# Nanobody variants against a PIN domain-containing protein

The target was a PIN domain-containing protein from Alphaproteobacteria.

Target sequence: MNPVLLDTHAWVWATFESRRLSPLARAALSTAESVCLSAISFYEITRKAALGQWPEMVDRLGELPALLVEQQGREIALDGVACRLAGTLAWDHRDPFDRIIAAVALTTAMPLVSADPAFDALRGPYPAFTRLW

Starting nanobody (VHH), numbered sequentially rather than by an antibody scheme: EVQLVESGGGVVQPGGSLRLSCAASGFTFRYFGMSWVRQAPGKGPEWVSWITASGSKTFYADSVKGRFTISRDNSKNTLYLQMNSLRPEDTALYYCARDFAIKGLIDLGYSSQGTLVTVSS

All structures and effects on binding are computed predictions, plausible but not measured.

## CDR1 and neighboring positions

The first variant combined p.Tyr31Lys and p.Arg98Trp, and it ranked lower than the starting design. In the binder's first complementarity-determining region (CDR1), Tyr31 had packed against target Phe16, Asp59 and Arg60, with hydrogen bonds to the Asp59 backbone and from its own backbone to Arg60. Binder Arg98, at the base of CDR3, had formed a salt bridge with target Glu70. The variant could not be placed reliably on the target. Losing that salt bridge or bringing a lysine near target Arg60 could each have been costly, but the swaps were not tested separately. The starting design remained the template, the best design so far and the basis for the next variant.

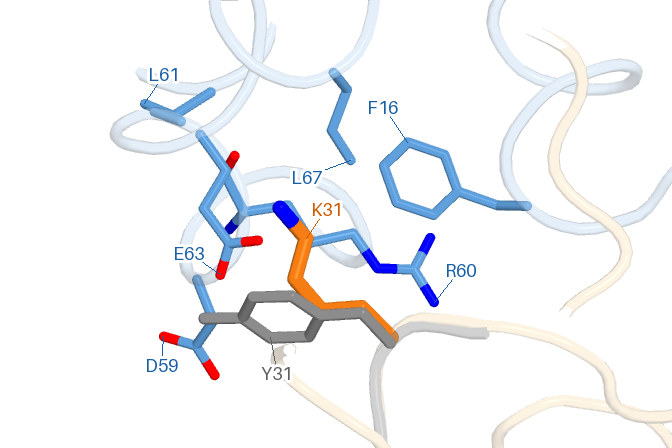
Binder p.Tyr31Lys laid onto the template's pose near target Phe16, Asp59 and Arg60, with the old side chain in gray, the new one in orange and target residues in blue. Each close-up shows one of several predicted models, with close polar atoms joined by dashes; the text goes by what most predictions agree on, which may be fewer bonds.

The adjacent swap p.Arg30Leu was predicted to be deleterious. Binder Arg30 had made no persistent contact with the target, yet the leucine variant had no dependable binding mode, so the template's contacts did not explain the result. A loose attraction between the arginine and nearby target Asp59 may have mattered. Arg30 was retained.

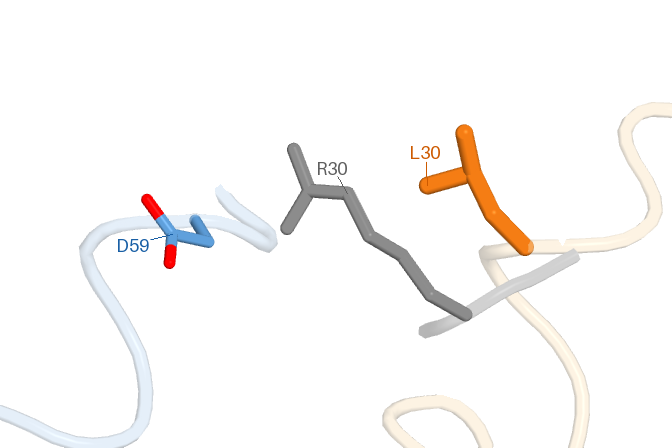
Binder p.Arg30Leu beside target Asp59.

At the edge of CDR2, p.Trp50Ser left the ranking essentially unchanged. Binder Trp50 had lain against target Glu17 and Arg19, whereas the small serine only grazed Arg19. Binder Phe59 gained packing against that arginine, while binder Asp99 lost its salt bridge to target Arg26. One aromatic ring may have partly stood in for the other. The swap was not carried forward.

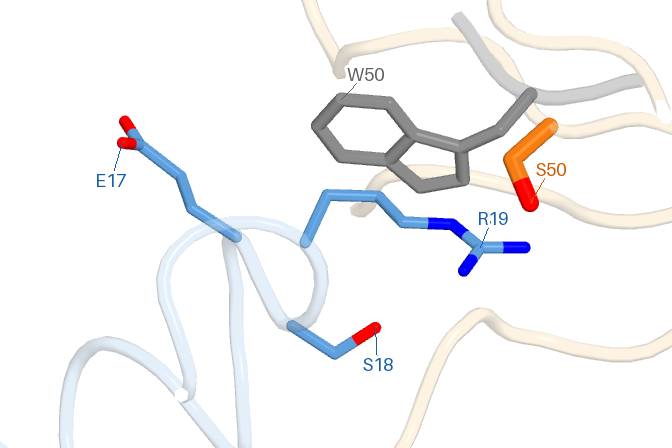
Binder p.Trp50Ser with target Glu17, Ser18 and Arg19.

Back in CDR1, p.Phe32Trp was disfavored by the calculation. Binder Phe32 had rested on a hydrophobic patch formed by the target's helical residues Phe16 and Leu67. With tryptophan, no convincing complex emerged, suggesting that the patch accommodated a phenyl ring better than the larger indole. The template kept Phe32.

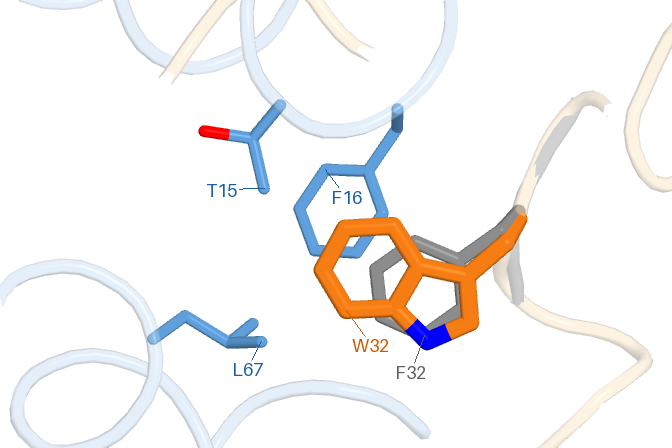
Binder p.Phe32Trp superimposed on the template's pose, with target Thr15, Phe16 and Leu67.

With p.Tyr31Leu, the modelled interface improved. Binder Leu31 kept the packing and the backbone hydrogen bond to target Arg60, but gave up the tyrosine's contacts with target Phe16 and Asp59. These losses offered no direct explanation for the gain, although a smaller nonpolar side chain may have let CDR1 settle more comfortably against the target helix. This variant became the template.

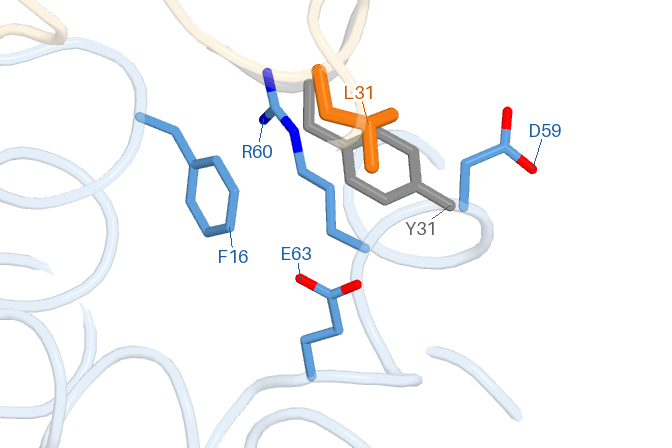
Binder p.Tyr31Leu among target Phe16, Asp59, Arg60 and Glu63.

The swap p.Gly33Ser was predicted to impair binding. Binder Gly33 had formed a backbone-to-backbone hydrogen bond with target Phe16, and the serine variant's position on the target was uncertain. Glycine lets main chains approach closely and adopts conformations that other residues resist, so even a small side chain may have interfered. The swap was dropped.

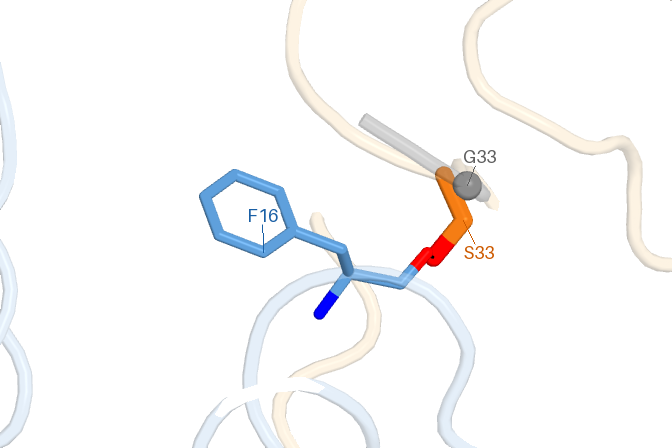
Binder p.Gly33Ser next to target Phe16.

## CDR3 and the surface around target residues 14–18

A variant carrying both p.Thr52Ser and p.Phe100Asp ranked far higher than the template. In CDR2, binder Thr52 had lacked any stable contact, and Ser52 only brushed target Glu17. In CDR3, binder Phe100 had packed against target Thr15 and Gln71, whereas Asp100 hydrogen-bonded to Gln71. Binder Phe59 also gained packing against target Arg19, as did binder Lys103 against target Gln71. In exchange, binder Ile102 lost contact with target Leu29, and Lys103 lost its hydrogen bonds to the backbone of target Leu29 and Glu33.

This pattern suggested that CDR3 had shifted toward target Gln71, whose amide is a natural partner for a carboxylate. Neither swap was made alone, so the gain belonged to the pair, and both entered the template.

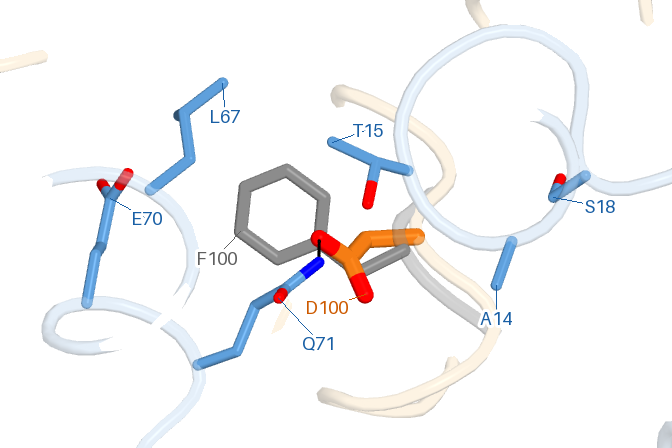
Binder p.Phe100Asp with target Thr15, Ser18, Glu70 and Gln71.

One position along CDR3, p.Ala101Glu was predicted to be strongly deleterious. Binder Ala101 had sat against target Ala14, with a hydrogen bond joining their backbones. The glutamate variant yielded no reliable arrangement of the two proteins. A site fitted closely around a methyl group probably had little room for a long, charged side chain that needs to stay hydrated. Ala101 was kept.

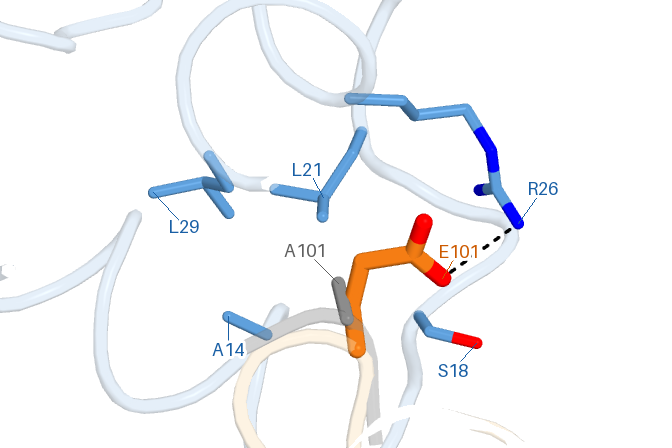
Binder p.Ala101Glu near target Ala14, Leu21, Arg26 and Leu29.

The modelled interface deteriorated with p.Asp100Thr. The hydrogen bond from binder Asp100 to target Gln71 gave way to glancing contacts with target Ala14 and Ser18. Binder Asp99 gained a hydrogen bond to the target Ser18 backbone but lost its salt bridge with target Arg19, and the backbone bond between binder Gly33 and target Phe16 also disappeared. Polarity alone was apparently insufficient, and the branched threonine may have altered how the loop was seated. The template was unchanged.

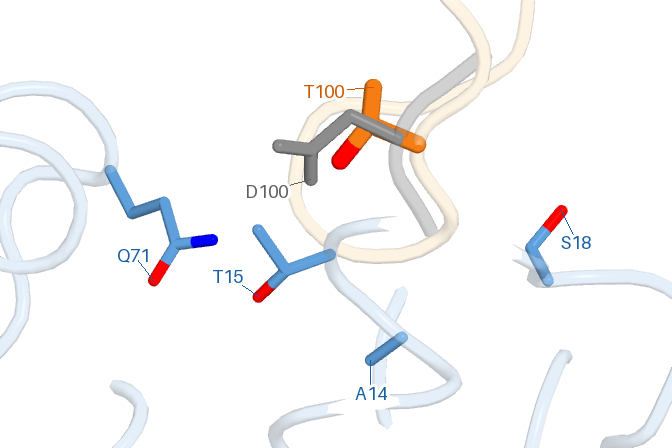
Binder p.Asp100Thr with target Ala14, Thr15, Ser18 and Gln71.

In CDR1, p.Gly33Phe ranked far lower than the template and was discarded. The new ring packed against target Phe16 and Glu17, but the backbone hydrogen bond to Phe16 was lost, as was the packing of binder Trp50 against Glu17. Together with the serine result, this suggested that close backbone approach at binder position 33 was worth more than added side-chain contact.

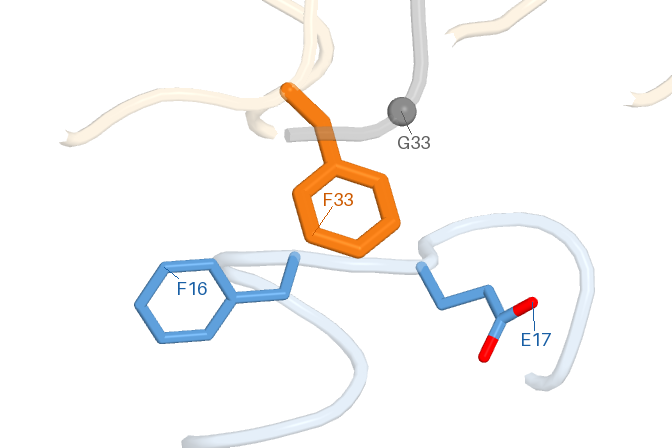
Binder p.Gly33Phe beside target Phe16 and Glu17.

The pair p.Asp100Leu and p.Tyr110Asn was strongly disfavored by the calculation. Binder Asp100 had hydrogen-bonded to target Gln71, while binder Tyr110, at the end of CDR3, had made no lasting target contact. The variant could not be positioned with confidence. A leucine side chain cannot supply that hydrogen bond, but removing the tyrosine might also have weakened the loop's internal support, so the cause remained unresolved. Neither swap was kept.

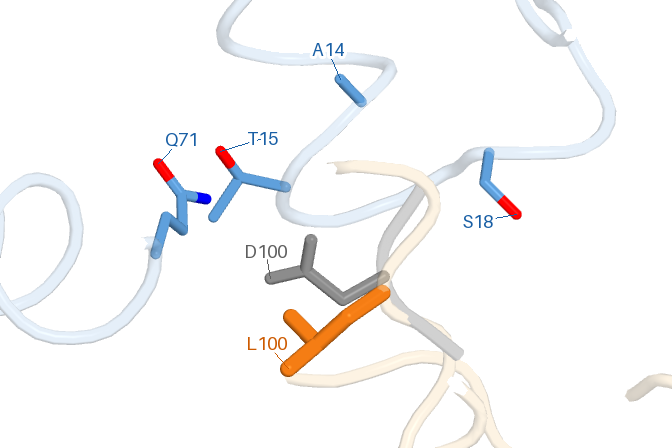
Binder p.Asp100Leu near target Ala14, Thr15, Ser18 and Gln71.

At the same CDR3 site, p.Asp100Pro was predicted to impair binding severely. No credible binding mode remained. Proline cannot reproduce the aspartate's hydrogen bond to target Gln71, and its ring restricts the backbone. That restriction may have been especially costly between binder Asp99 and Ala101, both of which bonded to the target through their main chains. Asp100 stayed in the template.

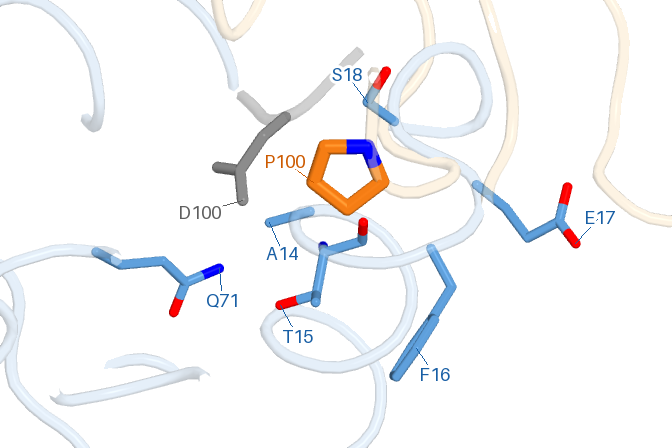
Binder p.Asp100Pro overlaid on the template's pose, with target Ala14 through Ser18 and Gln71.

## CDR2 and the rim of the interface

The CDR2 swap p.Ala53Arg caused the modelled interface to deteriorate sharply. Binder Ala53 had made only light contact with target Glu17 and Arg60. The arginine formed a salt bridge with target Asp59 and a hydrogen bond to the target Glu56 backbone, but it also pressed against Arg60, bringing positive charges together. Meanwhile, target Arg19 lost both its packing with binder Phe59 and its salt bridge with binder Asp99. Repulsion and these more distant losses probably outweighed the new bonds, and the swap was rejected.

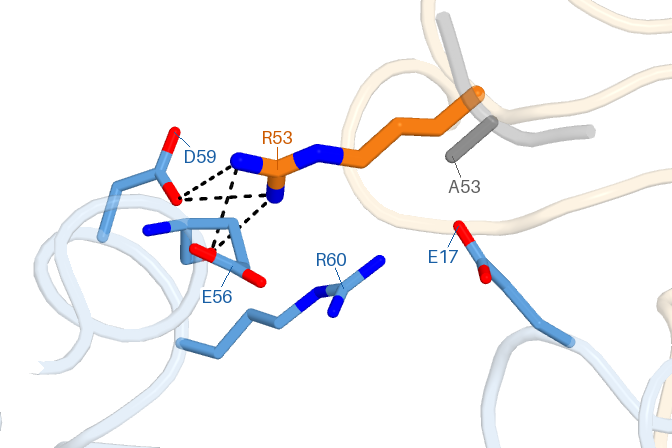
Binder p.Ala53Arg among target Glu17, Glu56, Asp59 and Arg60.

In CDR3, p.Leu105Trp ranked lower than the template. Binder Leu105 had just reached target Arg19, whereas the bulkier tryptophan found no consistent partner on the target. Binder Lys57 also came close to the like-charged target Arg20. The added bulk thus bought no packing, and the unfavorable charge pairing may have contributed to the decline. Leu105 was retained.

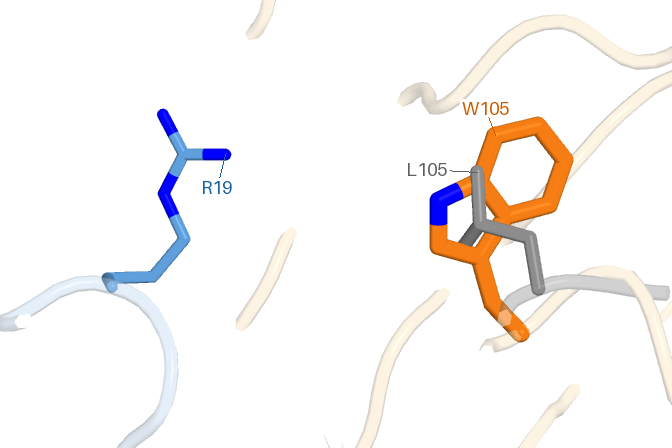
Binder p.Leu105Trp near target Arg19.

The swap p.Ala53Gly was predicted to be neutral. The alanine's faint contacts with target Glu17 and Arg60 vanished, and glycine made no stable ones in their place. The methyl group therefore seemed to contribute little, at a position that tolerated a smaller residue far better than a long, positively charged one. The template kept Ala53.

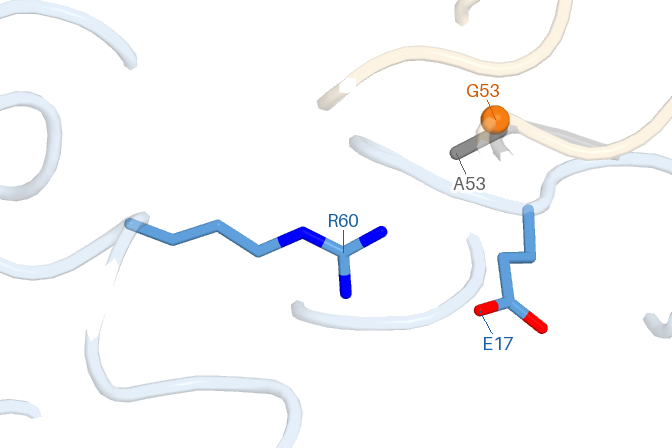
Binder p.Ala53Gly with target Glu17 and Arg60.

Further along CDR2, p.Lys57Gln was predicted to improve binding. Binder Lys57 had held no steady contact in the template, and Gln57 touched target Arg20 only lightly. So slight a contact was unlikely to explain the gain alone. More plausibly, the neutral amide eased repulsion near target Arg19 and Arg20 while keeping the binder's surface polar. The swap was carried forward.

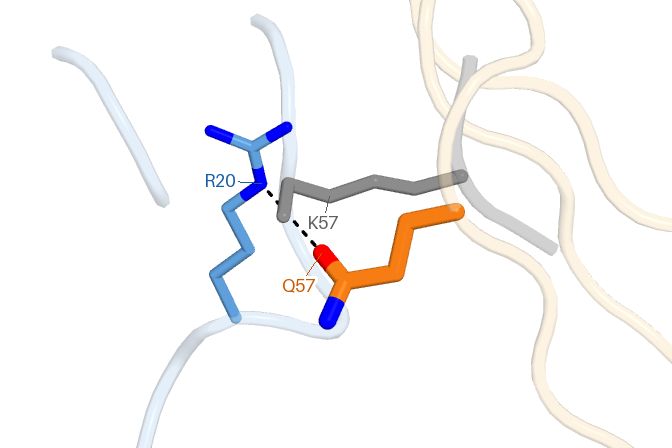
Binder p.Lys57Gln beside target Arg20.

## The interface as a whole

The best design carried p.Tyr31Leu, p.Thr52Ser, p.Lys57Gln and p.Phe100Asp. It ranked far higher than the starting nanobody, and its interface was predicted with moderate confidence.

Final sequence: EVQLVESGGGVVQPGGSLRLSCAASGFTFRLFGMSWVRQAPGKGPEWVSWISASGSQTFYADSVKGRFTISRDNSKNTLYLQMNSLRPEDTALYYCARDDAIKGLIDLGYSSQGTLVTVSS

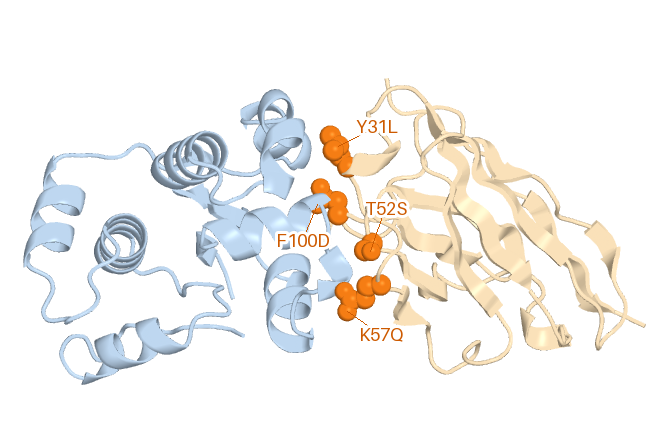
The final complex, with the target in pale blue, the binder in pale orange and the side chains that differ from the start as orange spheres.

The predictions favored a binder whose backbone lay close to target residues 14–18. Binder Gly33 and Ala101 paired with the main chain of target Phe16 and Ala14, respectively, and the backbones of binder Ala53 and Asp99 bonded to target Glu17 and Ser18. Small residues suited binder positions 33, 53 and 101, where every enlargement tried ranked lower.

Around this stretch, the favored design matched the target's charges locally. Binder Asp99 formed salt bridges with target Arg19 and Arg26, and binder Arg98 and Lys103 did so with target Glu70. Binder Arg30 paired with target Asp59 in the final model, consistent with the cost of replacing it. The calculation preferred aspartate at binder position 100, hydrogen-bonded to target Gln71, and neutral glutamine over lysine at position 57.

Nonpolar packing came from binder Leu31 against target Asp59 and Arg60, binder Phe32 against target Phe16 and Leu67, and binder Ile102 against target Ala14, Val35 and Gln71. The binder's aromatic Trp47, Trp50 and Phe59 lay against target Arg19, although Trp50 had appeared replaceable in the starting design.

The predictions argued against tryptophan at binder positions 32 and 105, threonine or proline at position 100, and positive charge facing target Arg20 or Arg60. They also disfavored new side-chain contacts gained at the expense of existing backbone hydrogen bonds near target Phe16 or the interactions with target Arg19.